# Fitting a nanobody to an anti-sigma factor antagonist

The target was an anti-sigma factor antagonist from Alphaproteobacteria, or possibly one domain of it. The site in question spanned helices, loops and a stretch of strand, mixing greasy side chains with polar and basic ones.

Target sequence: MNMTEEMRGEVLVLRLAEARLDASKAPALREELIRRVEAGHDRIVLDLSATEFMDSSGLGALVSGLKRMGARGTLAIAGAQGAVARLFQLTRMDRVFALHPSTDAALAQFGV

Starting nanobody: QVQLQESGGGLVQAGGSLRLSCAASGNTSSILIMGWYRQAPGKEREFVAGINIQGSTEYADSVKGRFTISRDNAKNTVYLQMNSLKPEDTAVYYCAVRTFSSDPGRLVTDYWGQGTQVTVSS

This is the structural model for those sequences.
Amino acid sequence: MNMTEEMRGEVLVLRLAEARLDASKAPALREELIRRVEAGHDRIVLDLSATEFMDSSGLGALVSGLKRMGARGTLAIAGAQGAVARLFQLTRMDRVFALHPSTDAALAQFGV
Amino acid sequence: QVQLQESGGGLVQAGGSLRLSCAASGNTSSILIMGWYRQAPGKEREFVAGINIQGSTEYADSVKGRFTISRDNAKNTVYLQMNSLKPEDTAVYYCAVRTFSSDPGRLVTDYWGQGTQVTVSS
Repeated sequence: MNMTEEMRGEVLVLRLAEARLDASKAPALREELIRRVEAGHDRIVLDLSATEFMDSSGLGALVSGLKRMGARGTLAIAGAQGAVARLFQLTRMDRVFALHPSTDAALAQFGV
Repeated sequence: QVQLQESGGGLVQAGGSLRLSCAASGNTSSILIMGWYRQAPGKEREFVAGINIQGSTEYADSVKGRFTISRDNAKNTVYLQMNSLKPEDTAVYYCAVRTFSSDPGRLVTDYWGQGTQVTVSS
């Protein structure tokens, strides 16, 4: 999976470099998110600014990460735009996920 | 399928308190957010309070500082502690949950309880 990671203080920043987040990529993303949560990361920013398309499989991967983290931490989504941002709005998942216009905006909410 | 059962409503004097409960059963692992709405006679149903799976809470401005939502994760139960009740809080209070499914035609589904009456007398 094309993804980079960086620690910004106690926040793990994951930048997805996949244009499409669908059934072909969603399982790998799910595994990467769960692995980091199980390793003890309780503050994660997932940057989706390079993603142009996401479907229900991709959204399911994000929900799996959110459920695995539960009340112990925060999985924030940054940079969702175009069709991806619209999917969050149409599914009303914008109240479920912490959505931010950019990674910098998300980091500011964590005090970084 | 999620089933919701509210309890805790009743008649109370202004300034008093009530605690509402909502127990979820069925496919509770699909629940991402639980909350409370209310509907006064002749009015539209309005949001009161919500709590998501990460514990983040949200409140309508009209109830901030007076109402507190909380969740018992082990029991899949959400509570609404209502303090400093006013006659304008009189309504039927509905528990609602939002669930996720990977079905492309039904990514998000809302389920509603039957409602519990709260009456605040002056």

Numbering runs sequentially along each chain rather than following an antibody scheme. Every structure and binding change here was computed, not measured. Each design added substitutions to the incumbent, the best binder so far. The first incumbent was the starting nanobody, which had no reliable pose on the target.

## 1. Gly55Ser + Leu107Glu + Val108Ile + Asp110Arg

Gly55 sat in the binder's CDR2 loop and the others in CDR3, none with known contacts. Bearing these substitutions, the binder was predicted to bind with about unchanged strength. Its pose remained uncertain, and the incumbent stayed.

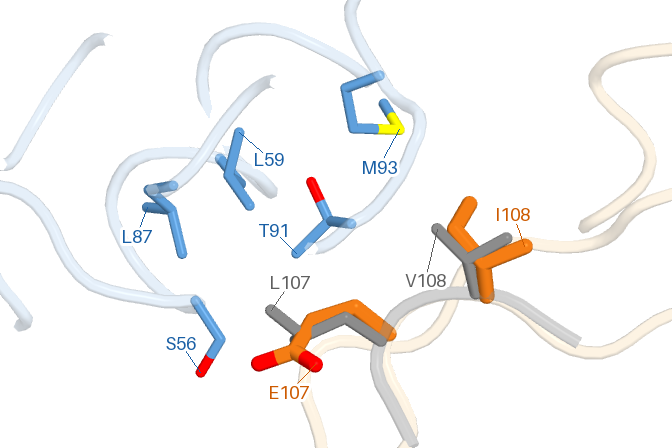
Leu107Glu and Val108Ile with target Ser56, Thr91 and Met93; old side chains are gray, new ones orange and target residues blue. Here and below, any dashes link polar atoms that lie close in one sampled model; only those that persist from model to model count as bonds in the text.

## 2. Ser30Asn

Ser30, in CDR1, had no established partner. The Ser30Asn variant was expected to bind about as well as the incumbent. Exchanging one small polar residue for another did not settle the pose, and the substitution was dropped.

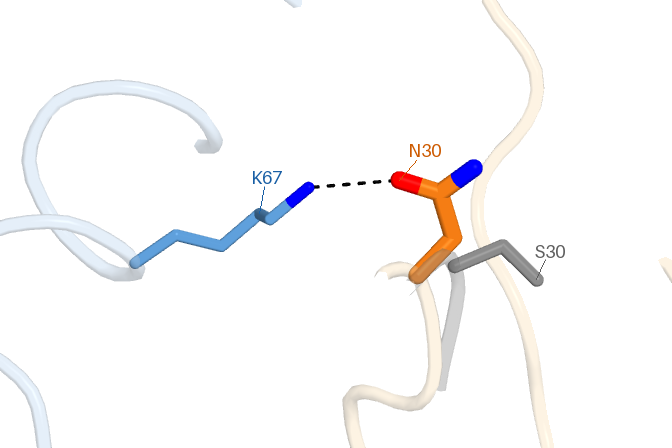
Ser30Asn with target Lys67.

## 3. Gln54Trp

The contacts of Gln54, in CDR2, were also unknown. If it became tryptophan, the binder was predicted to bind worse. A flexible amide had given way to a bulky ring, but no dependable pose showed why that mattered.

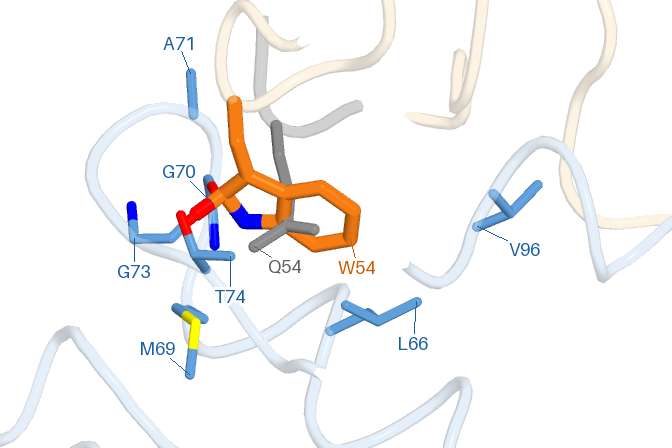
Gln54Trp with target Leu66, Gly70, Thr74 and Val96.

## 4. Ile33Pro + Phe100Tyr

Neither Ile33 in CDR1 nor Phe100 in CDR3 could be placed against the target. Bearing this pair, the binder was computed to bind less strongly. Proline constrains the backbone and tyrosine adds a hydroxyl, but the pose stayed unresolved and neither could be singled out.

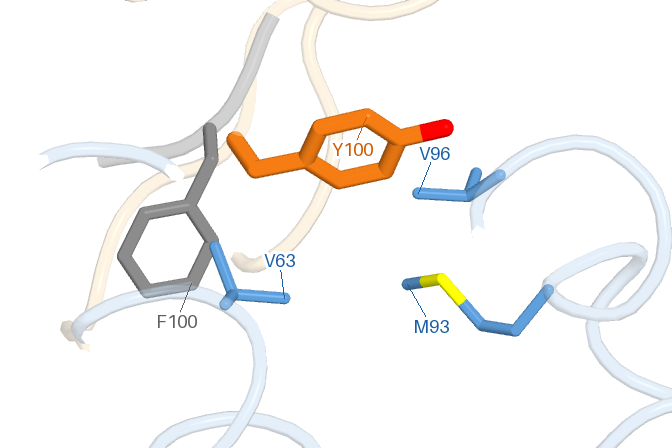
Phe100Tyr with target Val63, Met93 and Val96, the old binder laid onto the new pose.

## 5. Gln54Val + Glu58Asp + Pro104His + Asp110Ala

These positions, divided between CDR2 and CDR3, had no assigned contacts. The variant was predicted to bind less avidly than the incumbent. No trustworthy interface emerged to explain the loss, and the starting nanobody remained in place.

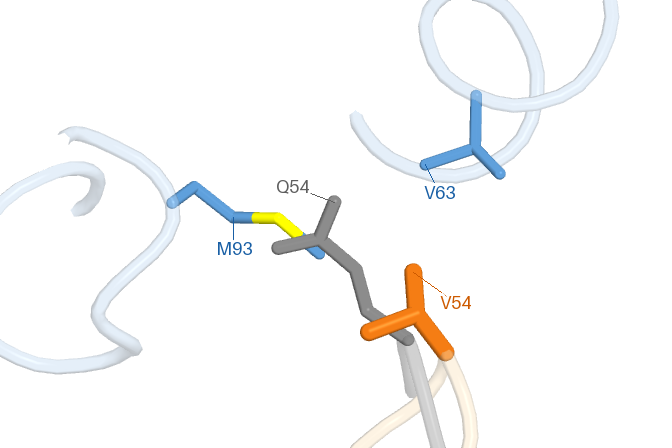
Gln54Val with target Val63 and Met93, the old binder laid onto the new pose.

## 6. Arg98Glu

This substitution reversed the charge of Arg98, a CDR3 residue without a known partner. If it was made, the binder was predicted to bind far better.

A well-defined pose appeared, with Glu98 resting against target Arg92 and forming salt bridges to Arg92 and Arg95. The original arginine had probably been repelled by this positive patch, which glutamate could complement. The design became the incumbent.

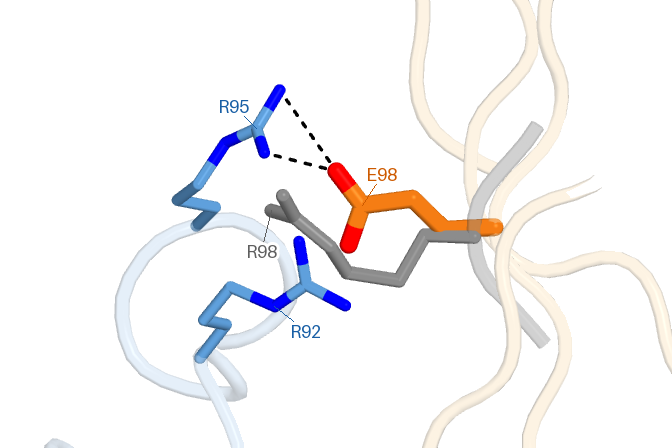
Arg98Glu with target Arg92 and Arg95.

## 7. Ser102Pro

Ser102, in CDR3, hydrogen-bonded through its backbone to target Ser56. Bearing Ser102Pro, the binder was computed to bind with roughly unchanged strength. Proline kept that bond, suggesting that the serine side chain contributed little. The incumbent stayed.

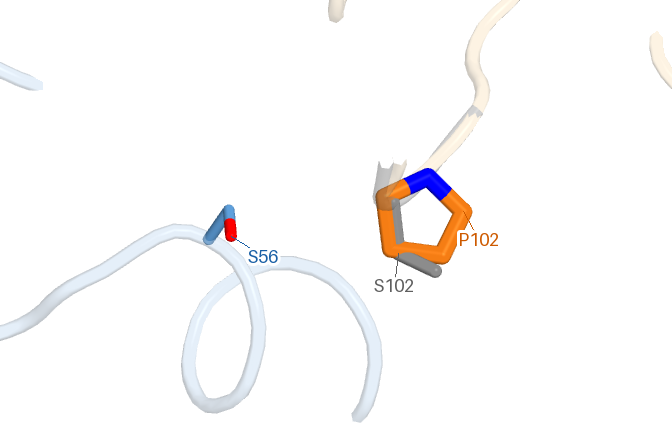
Ser102Pro with target Ser56.

## 8. Leu32Lys + Ser102Asn + Pro104Asp + Asp110Trp

In CDR1, Leu32 lay against target Val63, Met93 and Val96. Ser102 bonded to target Ser56, Pro104 grazed it, and Asp110 paired with target Arg92. The variant was expected to bind far less avidly than the incumbent.

The pose became uncertain. Putting lysine on a greasy surface and removing an acid from the basic patch were both plausible causes.

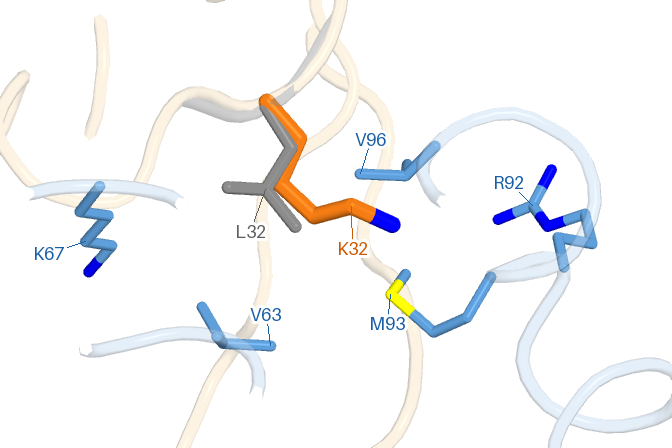
Leu32Lys with target Val63, Met93 and Val96, the variant laid onto the earlier design's pose.

## 9. Ser29Asn + Ser30Met + Glu98Ile + Phe100Leu

In CDR1, Ser29's backbone bonded to target Lys67, which Ser30 brushed. Glu98 held its salt bridges, and Phe100 covered target Leu59, Gly60, Val63 and Met93. With these substitutions, the binder would be expected to bind far worse.

Asn29 kept the backbone bond, while Met30 found no lasting partner. Ile98 touched Arg92 but could not pair with its charge, and Leu100 reached only Leu59. A new bridge from binder Glu58 to target Arg95 apparently could not offset the lost charge pairing and coverage.

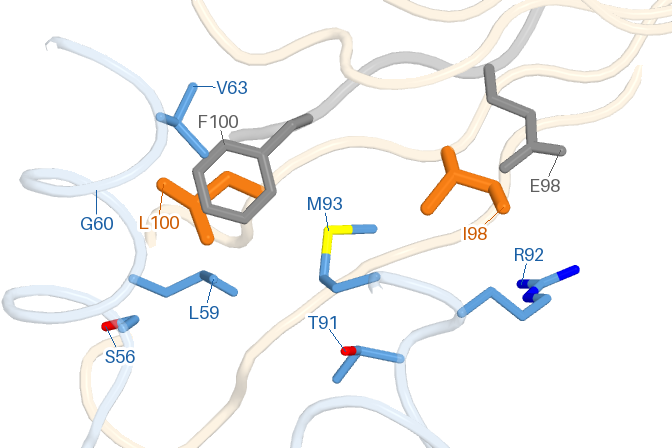
Phe100Leu and Glu98Ile with target Leu59, Val63, Arg92 and Met93.

## 10. Ser29Gly + Ile33Ala + Ser102Val + Val108Ile

Ile33 leaned on target Arg95 and Val96, and Val108 on target Thr91, while Ser29 and Ser102 made their backbone bonds. Bearing these substitutions, the binder was predicted to bind much less strongly. It lost its defined pose. Alanine may have left a gap where Ile33 had been, though the other changes could have contributed.

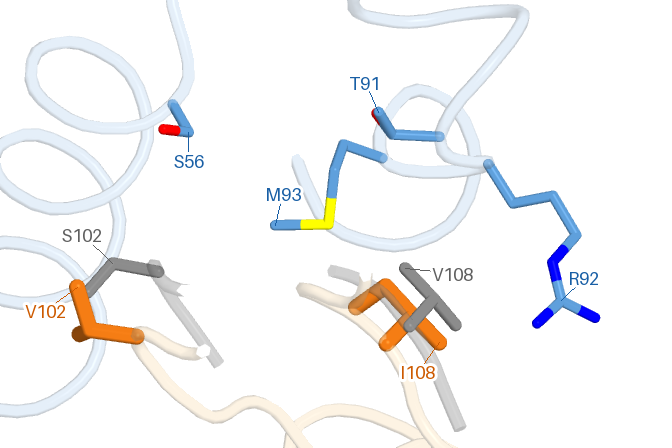
Val108Ile and Ser102Val with target Ser56, Thr91 and Arg92.

## 11. Ile53Gln + Pro104Ser + Leu107Asn + Val108Gln

Ile53, in CDR2, rested on target Leu66 and Lys67. Leu107 met target Ser56, Pro104 skimmed it, and Val108 touched target Thr91. The variant was computed to bind far less avidly than the incumbent. No reliable pose remained, perhaps because polar amides are costlier to bury than the hydrocarbon side chains they replaced.

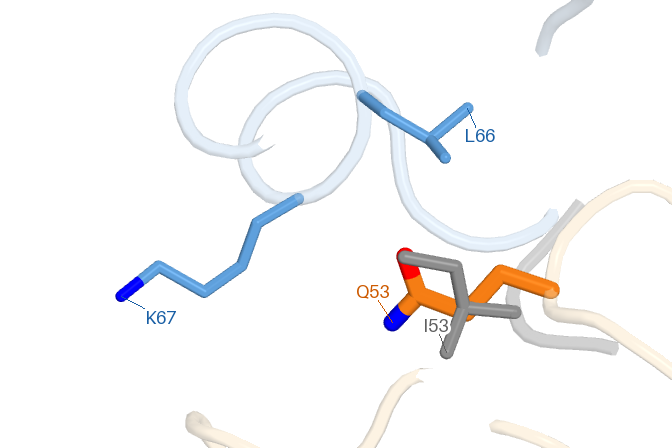
Ile53Gln with target Leu66 and Lys67.

## 12. Gln54Leu + Glu98Asp + Gly105Asp + Leu107Asp

Gln54 touched target Leu66 and hydrogen-bonded to the backbone of target Leu75 and Val96. Glu98 bridged the arginines, Leu107 met target Ser56, and CDR3's Gly105 had no steady partner. If these substitutions were made, the binder was predicted to bind far worse.

The pose was again unresolved. Leucine cannot make glutamine's side-chain hydrogen bonds, and Asp98 may have been too short for its partners. Extra negative charge alone did not appear sufficient.

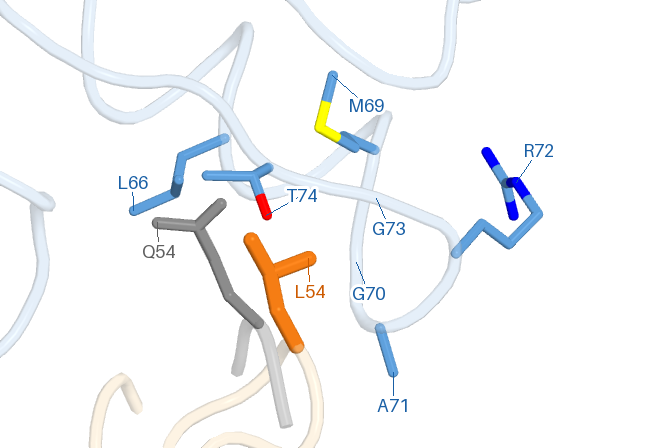
Gln54Leu with target Leu66, Gly70 and Thr74, the variant laid onto the earlier design's pose.

## 13. Pro104Ser + Arg106Leu

In CDR3, Pro104 only grazed target Ser56, and Arg106 made no persistent contact. Bearing this pair, the binder was predicted to bind much more strongly, and it became the incumbent.

Ser104 had no steady partner, but Leu106 settled against target Thr91. Binder Leu107 gained a backbone-to-backbone hydrogen bond with Thr91 and now lay against target Arg92, Met93, Arg95 and Val96. In CDR2, Glu58 paired with Arg95 and Ile53 reached target Gly70, although some contacts elsewhere faded, including Ser29's bond to target Lys67.

Removing proline may have let the loop reseat, while removing arginine may have eased repulsion from the basic patch. Neither was tested alone.

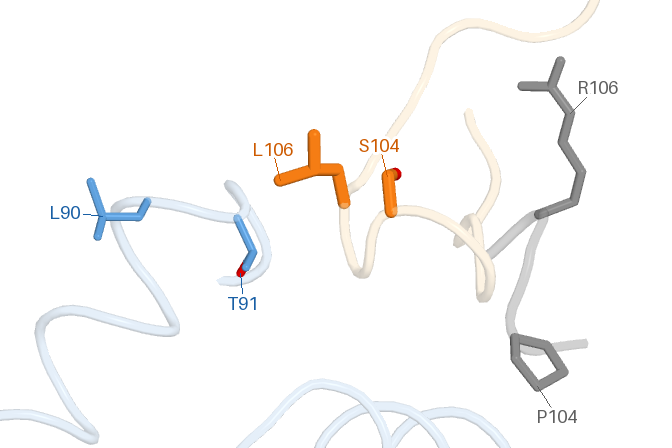
Arg106Leu and Pro104Ser with target Leu90 and Thr91, the old binder laid onto the new pose.

## 14. Leu32Pro + Glu58Gly + Phe100Met + Leu107Pro

Leu32 now touched target Val63, Lys67 and Val96, and Glu58 bridged to target Arg95. Phe100 covered its greasy patch, and Leu107 held its new position by target Thr91. The variant was expected to bind far less avidly than the incumbent.

No dependable pose survived. Glycine removed a charge, and proline, lacking a backbone NH, may have disturbed the bond to Thr91, but too much changed to assign blame.

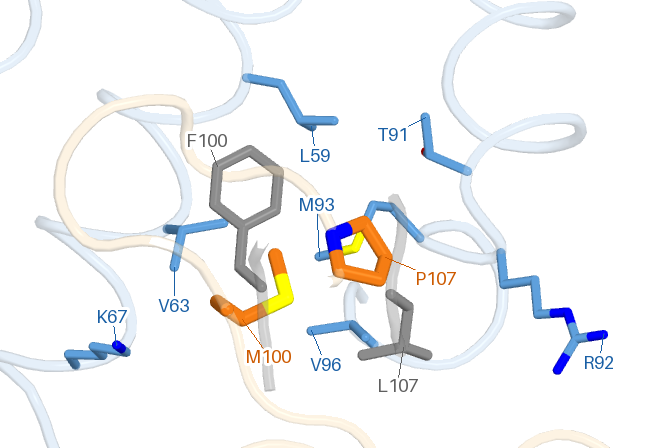
Phe100Met and Leu107Pro with target Leu59, Val63, Thr91 and Met93.

## 15. Ile53Phe + Glu98Gln + Phe100Leu + Leu106Thr

Ile53 lay along target Leu66, Lys67 and Gly70, and Leu106 against target Thr91. Glu98 paired with target Arg95, while Phe100 spanned Leu59, Gly60, Val63 and Met93. With these substitutions, the binder would be expected to bind far worse.

Phe53 and Thr106 kept the same partners. Gln98, similar to glutamate in shape but neutral, lost the salt bridge and merely brushed target Arg92. Leu100 retained only Val63. These losses seemed the likeliest explanation.

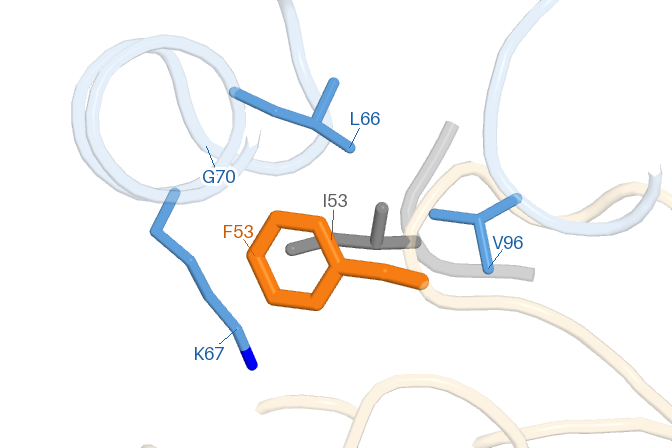
Ile53Phe with target Leu66, Lys67 and Gly70.

## 16. Ser29Asp + Glu58Asp + Glu98Leu + Phe100Leu

Ser29 skimmed target Lys67, Glu58 and Glu98 shared target Arg95, and Phe100 held its usual patch. Bearing these substitutions, the binder was computed to bind much less strongly.

Asp29 still only grazed Lys67. Asp58 lost steady contact, probably for lack of reach, and Leu98 lay uncharged against target Arg92. Leu100 touched only target Val63, and binder Leu107 lost its bond to target Thr91. Weaker charge pairing and thinner packing again offered a likely reason.

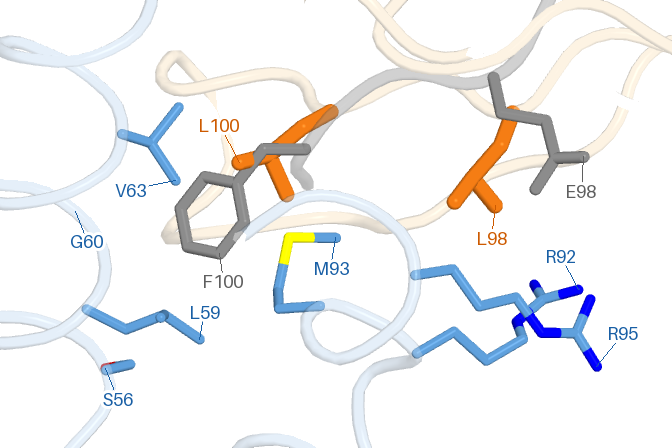
Phe100Leu and Glu98Leu with target Val63, Arg92, Met93 and Arg95.

## 17. Ser29Asp + Asn52Glu + Phe100Val + Leu107Ser

Asn52, in CDR2, hydrogen-bonded to the backbone of target Arg95 and Val96. Ser29 brushed target Lys67, and Phe100 and Leu107 both bordered target Met93. The variant was predicted to bind far less avidly than the incumbent.

Its pose was uncertain. Glutamate lacks asparagine's donor group, and the smaller valine and serine probably left hydrophobic surface uncovered.

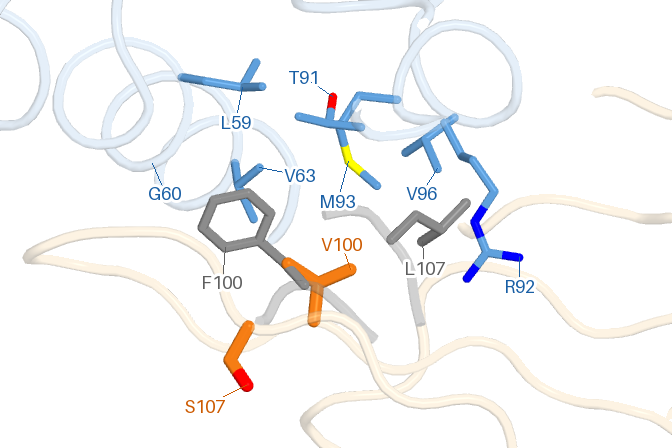
Phe100Val and Leu107Ser with target Leu59, Val63, Met93 and Val96.

## 18. Thr28Ile + Ser101Asn + Ser102Pro + Thr109Val

Thr28 in CDR1 and the other positions in CDR3 made no lasting target contact in the incumbent. If these substitutions were made, the binder was predicted to bind better.

Pro102 just grazed target Ser56 and the rest still had no steady partners, so contacts did not explain the gain. Loop shape may have played a part, although Ser102Pro alone had made little difference in design 7. All four substitutions were kept.

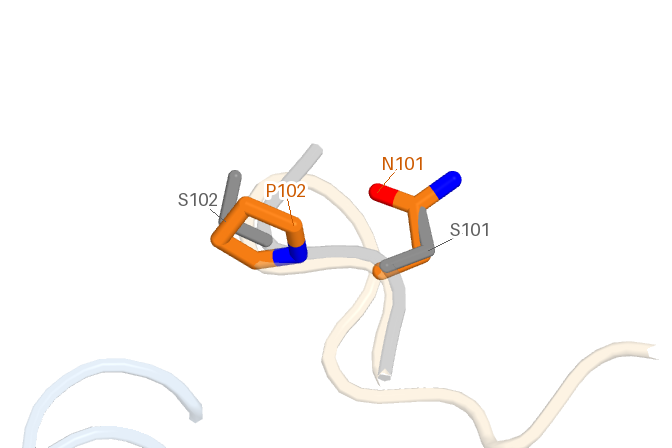
Ser102Pro and Ser101Asn, with no target residue close enough to be drawn.

## What the target asked of a binder

Design 18 was the best overall, with a confidently modelled interface and far stronger predicted binding than the start. It carried Thr28Ile + Arg98Glu + Ser101Asn + Ser102Pro + Pro104Ser + Arg106Leu + Thr109Val.

Final nanobody: QVQLQESGGGLVQAGGSLRLSCAASGNISSILIMGWYRQAPGKEREFVAGINIQGSTEYADSVKGRFTISRDNAKNTVYLQMNSLKPEDTAVYYCAVETFNPDSGLLVVDYWGQGTQVTVSS

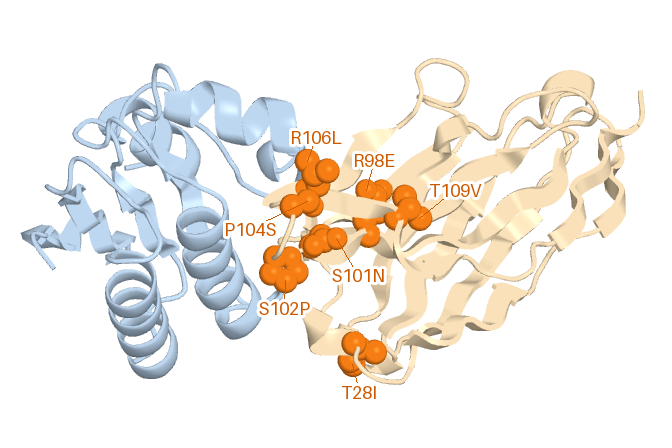
The final complex, with the target pale blue, the binder pale orange and side chains that differ from the start as orange spheres.

Above all, the predictions favored glutamate at binder position 98, the only substitution to help on its own. It joined Glu58 in pairing with target Arg95.

They also favored a broad aromatic ring at 100, covering target Leu59, Gly60, Val63 and Met93. Hydrophobic binder residues supplied further packing: Leu32 and Ile33 around target Val96, Ile53 by target Leu66, and Leu106 and Leu107 around target Thr91. The amides of binder Asn52 and Gln54 suited the target's exposed backbone.

The predictions argued against positive or neutral residues at 98, shorter acids at 58 or 98, smaller side chains at 100, nonpolar ones at 54, and polar residues or proline at 32 and 107. Most of those warnings came from combined substitutions, so they apply more firmly to the overall pattern than to any single position.